# Shaping a nanobody against a DUF4426 protein

The target is a DUF4426 domain-containing protein from Aliikangiella.

Target sequence: MIGFNSKLFHLSQYSRRFLLIITSIIAAFSFTTSANEHTVGDVTVNYNALSAAMIPAEVASQYGITRSGRTGIVNIAVSKSGEPVIANIFGHGKNLAGQLKELAFKEIKEEKAIYYIATFTFRDGEKLIFDLQVQAEKKGILIPVKFKQQLYTQ

Starting nanobody, numbered sequentially along its chain: QVQLQESGGGLVQAGSSLRLACAATGSIFILFQMGWYRQAPGKQRGMVAIINDEADTAYADSVKGRFTISRDNAKNTVYLQMNSLKPEDTATYYCHAIEIYSSGGRYRLDNYWGQGTQVTVSS

In silico complex, binder last:
């Protein structure tokens, strides 16, 4: 008979594997050759946009992300003097026809990282323009971050 | 609706100075942030200098030490003092402003742009 702690061990192991999966996805997103970076003074903003279908189902479920082929993610990480910091993130996406994509960012704190994720819906091949204002440490100057991304449902 | 009116552009020789001004009307609150952006032909519009309502500033690396941004909160007016001008500073300069307000229990942010003023620096 497996002992009393086997359920706690499995939940703990699942939580560690979940943490490693999240960290790997966020780190790969932040360090990919397509990853974008904008620096003003001592503040650096790493940003990207991708399909939610690229996220493991367990991760998407844990953070309430719809993993449909029509769901996209904006991922933002902010550092000041090389250290991860909390931030306010304002702004929206839009397509070339001017249709707005509302963005509600959720903060994700991991042991050595702080990320912001917002979701939106998109159509296959849609070209998106993101126009953001990022406030490191939730105070001081608003840093403009503007970028383009084309997304595919597959 | 916030409206922005720029002034102070012109044609000058390299090494000269210019002072841009941008007055904002149509807000009952102090604008959270004002700033200057520029766009040269064939280039994307880029940040030059920004200043918030507490006078915190940031500058593009290409203008640090030569340009100074300041504001008068009572007039909702932002200034850009441009010293030691170079031909590569030639661009259309746009005033930008940010208003923050609460709507539906959330903070929202509106962006406003001026029509632009031309700065041309001859060698």
């Amino acid at each position: 008979m497996i002992g009393f702690n086997s359920k706690l061990f499995h939940l703990s192991q699942y939580s560690r594997r979940f943490l490693l999966i999240i960290t790997s996805i966020i780190a790969a997103f932040s360090f990919t050759t397509s990853a974008n970076e904008h620096t003003v003074g001592d503040v650096t903003v790493n940003y990207n946009a991708l399909s939610a279908a690229m996220i493991p189902a367990e991760v998407a479920s844990q953070y309430g992300i719809t993993r449909s082929g029509r769901t996209g993610i904006v991922n933002i990480a902010v550092s000041k003097s090389g250290e991860p910091v909390i931030a306010n993130i304002f702004g929206h996406g839009k397509n070339l026809a001017g249709q707005l994509k509302e963005l509600a960012f959720k903060e994700i704190k991991e042991e050595k990282a702080i990320y912001y994720i917002a979701t939106f819906t998109f159509r296959d091949g849609e070209k998106l323009i993101f126009d953001l204002q990022v406030q490191a440490e939730k105070k001081g100057i608003l840093i403009p971050v503007k970028f383009k991304q084309q997304l595919y449902t597959q | 609706q916030v409206q922005l009116q720029e002034s102070g552009g012109g044609l000058v020789q390299a090494g000269s100075s210019l002072r841009l001004a941008c007055a904002a009307t149509g807000s009952i609150f102090i604008l959270f942030q004002m700033g200057w952006y520029r766009q040269a032909p064939g280039k994307q519009r880029g940040m030059v200098a920004i200043i918030n309502d507490e006078a915190d500033t940031a500058y593009a690396d290409s203008v640090k030490g030569r340009f100074t941004i300041s504001r008068d909160n009572a007039k909702n007016t932002v200034y850009l003092q441009m010293n030691s001008l170079k031909p590569e500073d030639t661009a259309t300069y746009y005033c930008h402003a940010i208003e923050i307000y609460s709507s539906g229990g959330r903070y929202r942010l509106d962006n406003y742009w001026g029509q632009g003023t031309q700065v041309t620096v001859s060698s």

None of these binders has been made or tested, so every structure and binding effect is a prediction.

## Around the target's Ile141, Leu142 and Phe90

What would you expect from applying Phe32Trp + Thr57Ser to the starting nanobody, our template? Expect weaker binding. In the binder's CDR1, Phe32 rests against target Leu142, and the larger tryptophan also reaches Gly140 and Ile141 in the adjoining target loop. Binder position 57, in CDR2, only grazes Ile141 with either side chain. The contacts do not explain the loss, and the template stays.

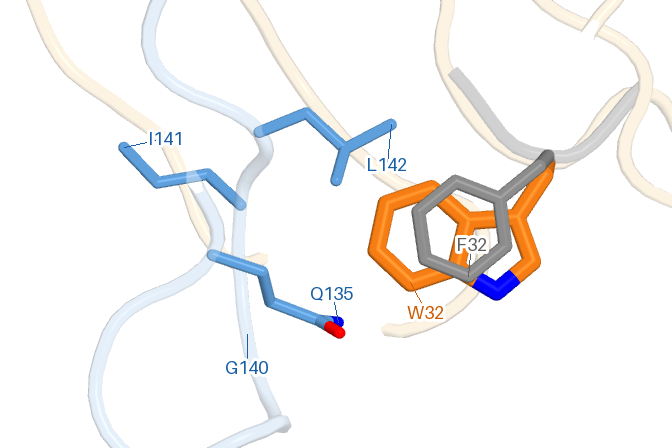
Phe32Trp, with the old side chain gray, the new one orange, and target Gln135, Gly140, Ile141 and Leu142 blue. Throughout, dashed lines are the polar contacts of just the one model drawn; the text follows the consensus of the predictions, so the two can differ.

Is Ile51Leu + Leu109Val worth pursuing? No, it is predicted to bind far worse. Binder Ile51 scarcely meets target Ile141, whereas Leu109, in CDR3, lies against target Phe90 and Gln133. The new design cannot be placed reliably on the target. Valine may be too short to fill leucine's place, though either mutation could be responsible.

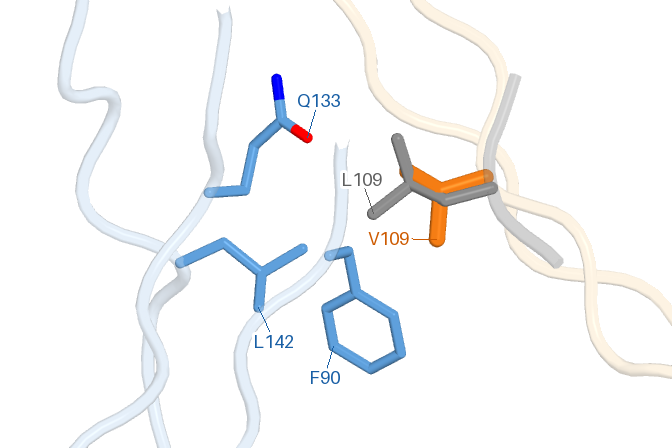
Leu109Val beside target Phe90, Gln133 and Leu142.

Does Ala58Ser make the binder hold more tightly or more loosely than the template? Far more loosely, by prediction. This CDR2 alanine brushes target Val40 and Ile141, and serine also brushes Gly41. Elsewhere, binder Arg106 gains a salt bridge to target Glu102. A hydroxyl may be unwelcome beside nonpolar side chains, but such light contacts hardly explain so large a loss.

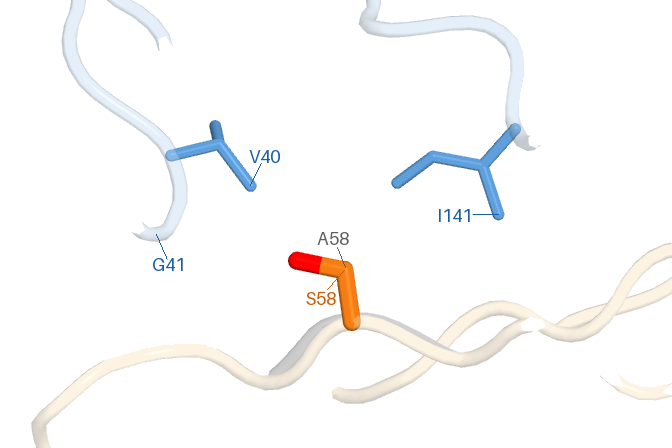
Ala58Ser near target Val40, Gly41 and Ile141.

What should we expect of Asp56Tyr + Arg108Gly? Expect much weaker binding. Asp56, in CDR2, skims target Gly140 and Ile141, while Arg108, in CDR3, has no lasting contact. The design yields no dependable binding pose, leaving the cause open. The tyrosine could crowd the target's loop, or the glycine could make CDR3 too flexible.

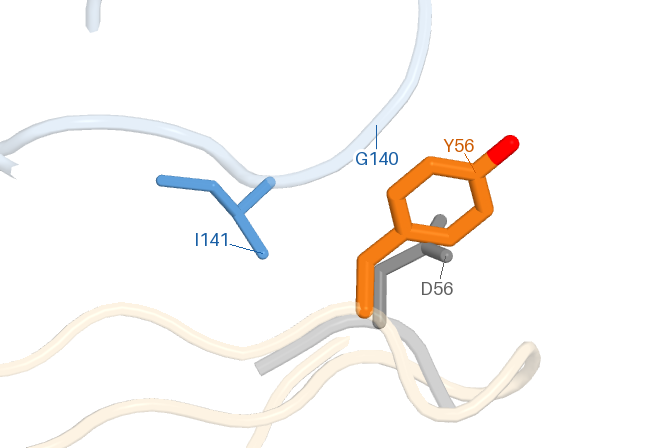
Asp56Tyr next to target Gly140 and Ile141.

Is Ile98His a mutation to keep? No, its computed binding is far worse. Ile98, in CDR3, sits against Gln133 and Leu142 on the target's strands, and with histidine there the complex has no trustworthy arrangement. Since this mutation comes alone, we can infer that a flat, polar ring substitutes poorly for the branched hydrocarbon.

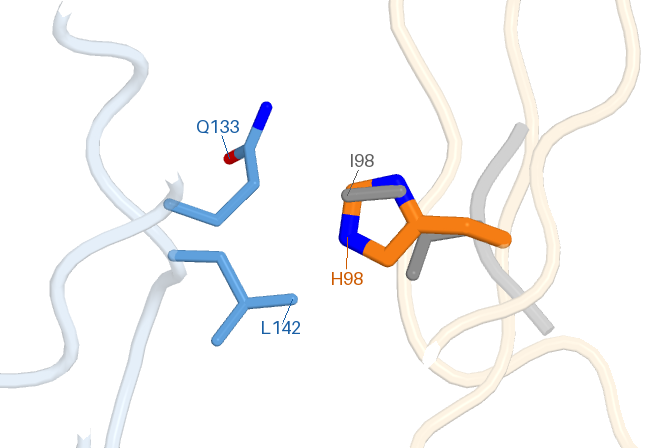
Ile98His with target Gln133 and Leu142.

Would Phe32Val + Asn52Ala tighten the grip or loosen it? It is predicted to loosen it. Binder Val32 only just reaches target Leu142, where phenylalanine fits snugly. In CDR2, Ala52 keeps asparagine's contact with target Ile141 and adds Gly140, which binder Asp56 now presses against too. Framework Tyr37, however, comes away from target Pro144. The lost hydrophobic packing plausibly outweighs the gains along the loop.

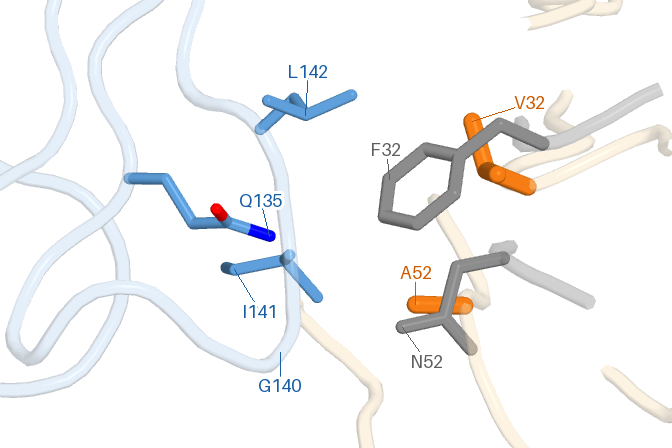
Asn52Ala and Phe32Val with target Gln135, Gly140, Ile141 and Leu142.

## Along the strands at the target's Gln133 and Leu142

What happens if we apply Phe32Trp + Asn111Tyr? Binding is expected to weaken. Binder Trp32 keeps the contact with target Leu142 and this time adds Phe90 and Gln135. In CDR3, Tyr111 leans on target Gln133, which asparagine merely brushes. Both Trp32 designs touch more of the target yet fare worse, hinting that tryptophan fits awkwardly, although neither isolates it.

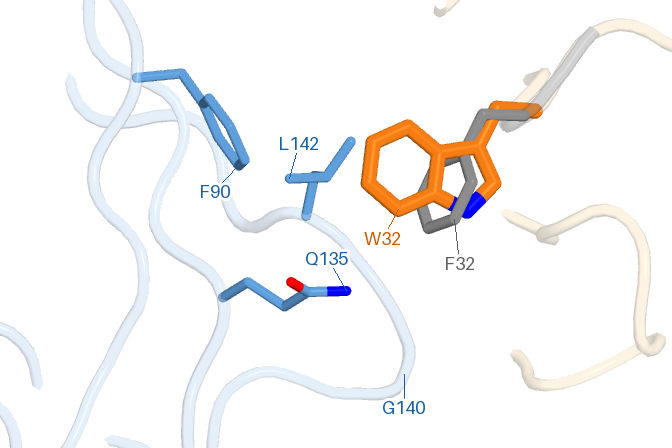
Phe32Trp among target Phe90, Gln135, Gly140 and Leu142.

Should we pursue Gln33Phe + Asn52Tyr? No, it is modelled to bind far worse. Gln33, in CDR1, lies against target Ile141 and Leu142 and forms a hydrogen bond to the Leu142 backbone, while binder Asn52 rests on Ile141. With both rings installed, no convincing pose emerges. Phenylalanine's side chain cannot make that hydrogen bond, and either ring may be too bulky.

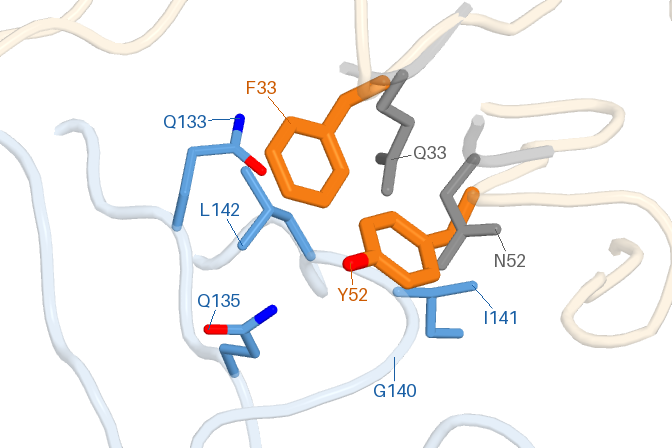
Gln33Phe and Asn52Tyr with target Gln133, Gln135, Gly140, Ile141 and Leu142.

Does Gln33Leu alone bind more tightly or more loosely than the template? Much more loosely, the prediction says, and its position on the target becomes uncertain. Leucine is close to glutamine in size but lacks the amide that bonds to the backbone of target Leu142. Both replacements at binder position 33 remove that group, which suggests the hydrogen bond helps anchor the nanobody.

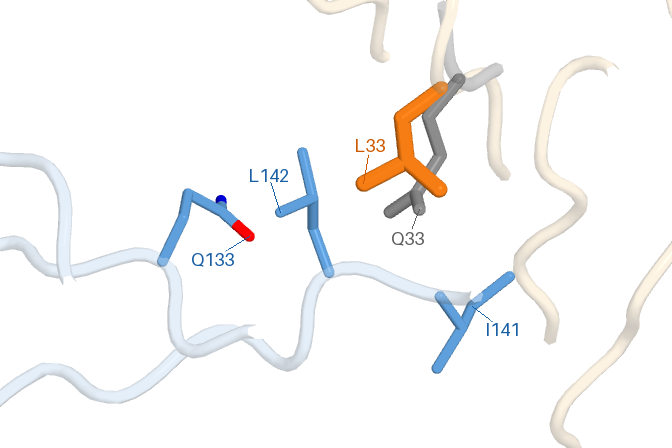
Gln33Leu laid onto the earlier design's pose, with target Gln133, Ile141 and Leu142.

What would you anticipate from Thr57Asp + Ile98Phe? Expect a large drop in binding. The aspartate puts a charge where binder Thr57 grazes target Ile141, and the phenylalanine puts a ring where binder Ile98 meets target Gln133 and Leu142. There is no reliable structure to inspect. The likeness to Ile98His suggests that rings fit poorly here, though the aspartate may contribute.

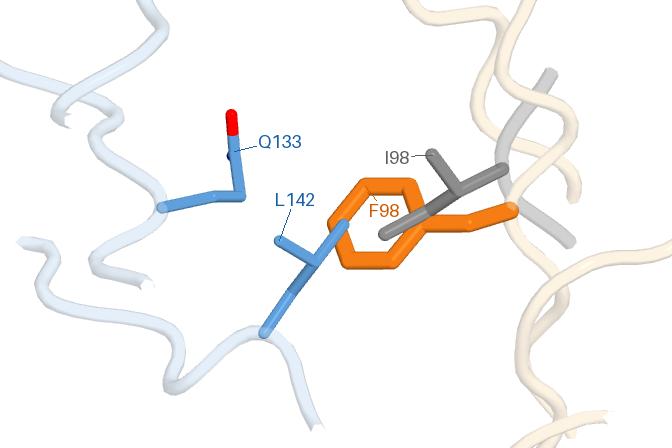
Ile98Phe beside target Gln133 and Leu142.

Is Asn111Gln worth adding to our still unchanged template? Yes, it is predicted to bind better, and this design becomes the template. Binder Asn111 lightly touches target Gln133, while glutamine, one methylene longer, also skims target Asp131. The extra reach may suit this polar patch, but no new hydrogen bond appears and the contacts explain little.

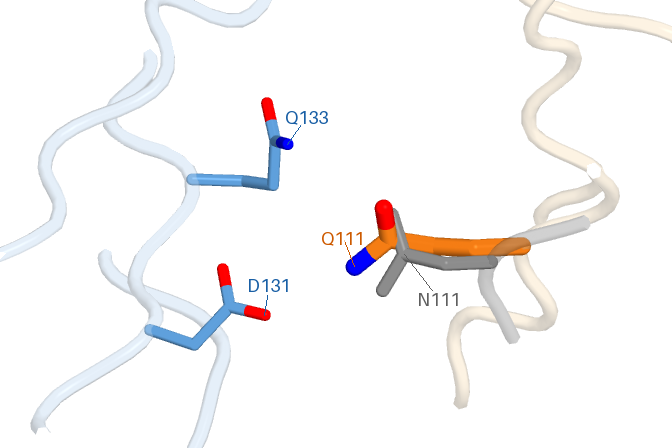
Asn111Gln near target Asp131 and Gln133.

## Between the target's Gly140 loop and Phe90

With Gln111 carried forward in the binder, does Asp56Asn + Leu109Thr hold more tightly or more loosely? Far more loosely, as computed. Binder Thr109 keeps leucine's contact with target Phe90 but loses Gln133, and binder Phe32 loses its packing against target Leu142. In CDR2, Asn56 settles more closely on target Ile141, Asn52 hydrogen-bonds to the backbone of target Lys139, and Glu54 lies against that lysine in a salt bridge. These gains on the loop apparently cannot replace the packing lost on the strands.

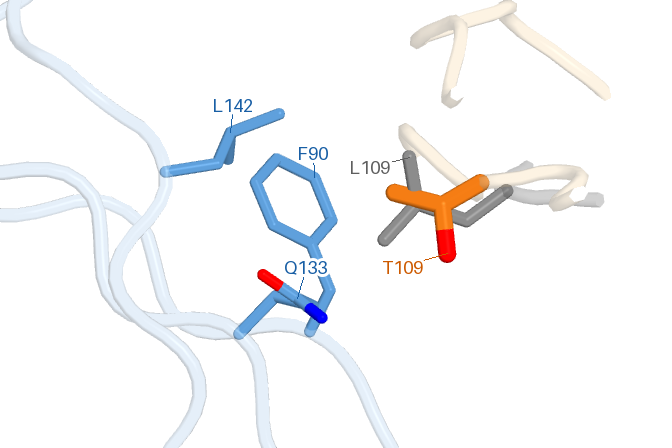
Leu109Thr with target Phe90, Gln133 and Leu142.

What would you expect from Ile30Ser + Phe32Tyr? Expect stronger binding, and both mutations join the template. Position 30, in CDR1, makes no consistent contact before or after. Binder Tyr32 keeps a ring against target Leu142 and adds hydrogen bonds to target Gln135 and the Gly140 backbone. Its hydroxyl probably supplies the gain by finding polar partners at the edge of a hydrophobic contact, although Ser30 is never tried separately.

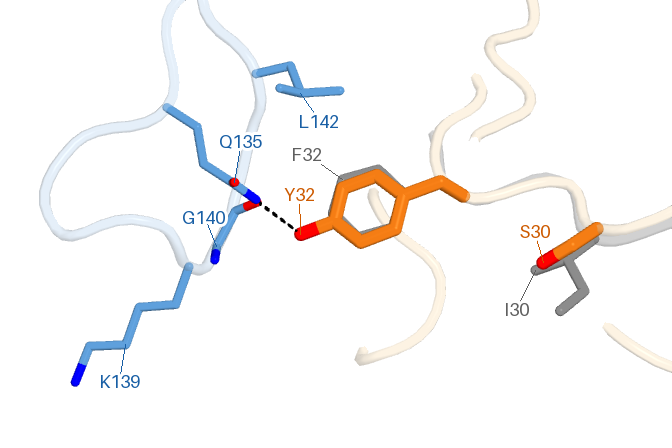
Phe32Tyr and Ile30Ser with target Gln135, Lys139, Gly140 and Leu142.

Does Tyr32Leu + Leu109Asn deserve a place in the template? No, predicted binding is far worse. Binder Leu32 keeps none of tyrosine's contacts. Binder Asn109 stays against target Gln133 and hydrogen-bonds to it but leaves Phe90, while framework Met47 loses target Pro144. Binder Asn52 gains a hydrogen bond to the target's Gly140 backbone, and binder Ile100 settles on target Phe90 and Leu142. Those additions seem too little to offset the losses.

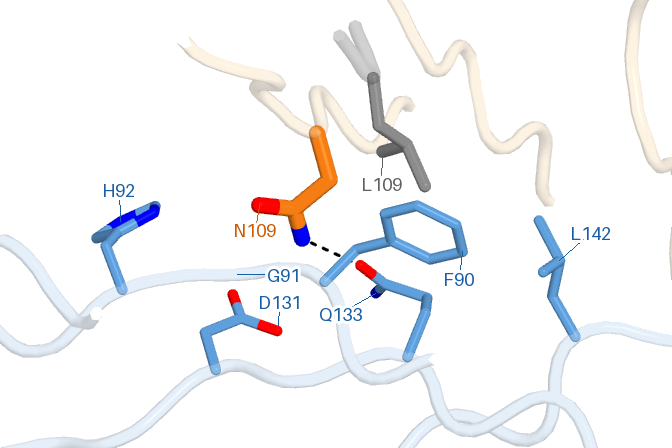
Leu109Asn among target residues including Phe90, Asp131, Gln133 and Leu142.

Can you tell whether Leu109Phe binds more tightly or more loosely? The prediction is much more loosely. Binder Phe109 retains leucine's contacts with target Phe90 and Gln133 and adds Gly91, so the contacts alone give no explanation. Since the designs with smaller or polar replacements also fare badly, a reasonable inference is that this site favors leucine's particular shape.

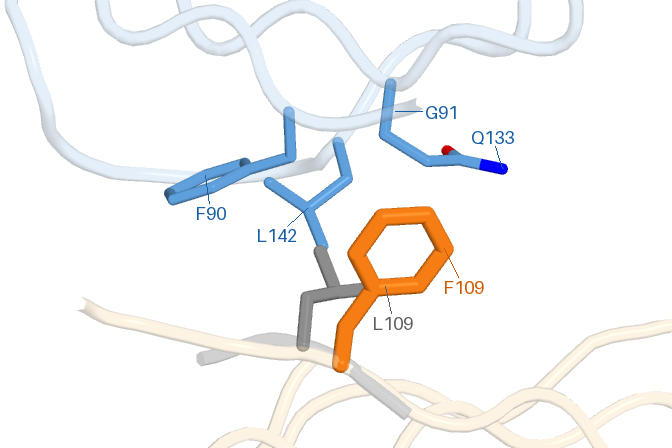
Leu109Phe beside target Phe90, Gly91, Gln133 and Leu142.

What should Ala55Gly do? Expect roughly unchanged binding. Neither residue at this CDR2 position stays in touch with the target, so removing the methyl group presumably costs the interface little. The template keeps its alanine.

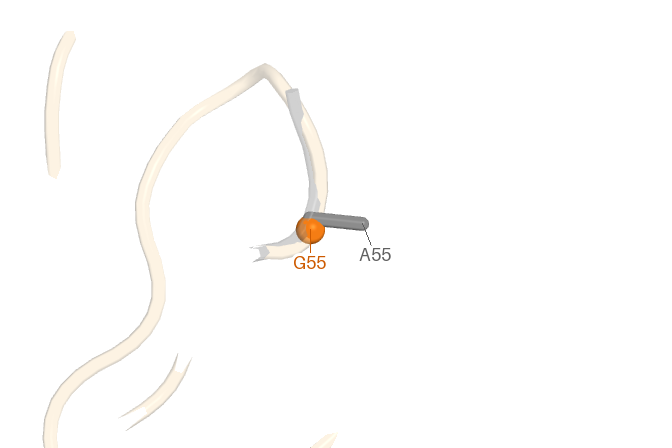
Ala55Gly, with no target residue close enough to be drawn.

Is Asp56Glu + Ile100Met worth pursuing? Yes, it is modelled to bind better, and both mutations are kept. In CDR3, Ile100 only brushes target Leu142, whereas Met100 lies against both Leu142 and Phe90, and binder Tyr107 now meets Phe90 too. Binder Asp56 rests on target Ile141 in this template, while Glu56 merely skims Gly140 and Ile141. The long, flexible methionine is the likelier source of the gain, though the pairing prevents certainty.

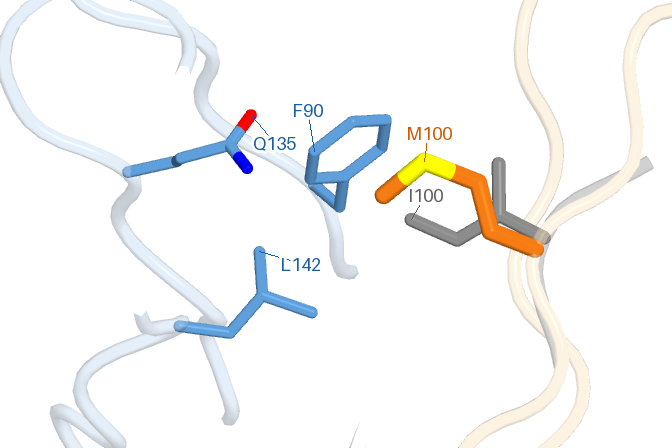
Ile100Met with target Phe90, Gln135 and Leu142.

## The whole interface

The best design carries Ile30Ser + Phe32Tyr + Asp56Glu + Ile100Met + Asn111Gln. It is predicted to bind far better than the starting nanobody, and its interface is modelled with confidence.

Final sequence: QVQLQESGGGLVQAGSSLRLACAATGSIFSLYQMGWYRQAPGKQRGMVAIINDEAETAYADSVKGRFTISRDNAKNTVYLQMNSLKPEDTATYYCHAIEMYSSGGRYRLDQYWGQGTQVTVSS

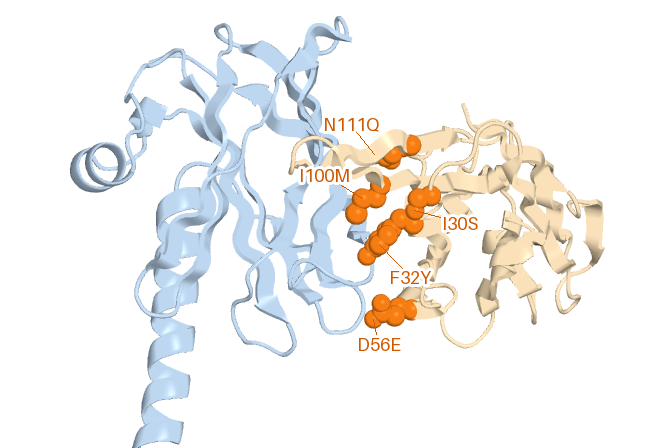
The final complex, with the target pale blue, the binder pale orange and the side chains that differ from the start as orange spheres.

So what does this target want? The predictions favor covering its hydrophobic Phe90, Ile141, Leu142 and Pro144 while making hydrogen bonds alongside them. In the binder's CDR1, that means tyrosine at 32, pairing ring contact with a hydroxyl, and glutamine at 33 for the target's Leu142 backbone. In CDR3, they favor aliphatic Ile98 and Leu109 against target Gln133 and Leu142, flexible Met100 and aromatic Tyr107 joining Leu109 on target Phe90, and the longer amide of Gln111 at the edge. Binder Ile50 and Asn52 cover target Ile141, and framework Tyr37 and Met47 cover target Pro144, though no design isolates their contributions.

The predictions argue against hydrophobic replacements at binder position 33, rings at 98, serine at 58 and every tried substitute for Leu109. Less directly, they disfavor tryptophan or aliphatic side chains at 32. Extra bulk or a new salt bridge is no assurance of stronger predicted binding, and the favored designs extend the interface while keeping its central packing intact.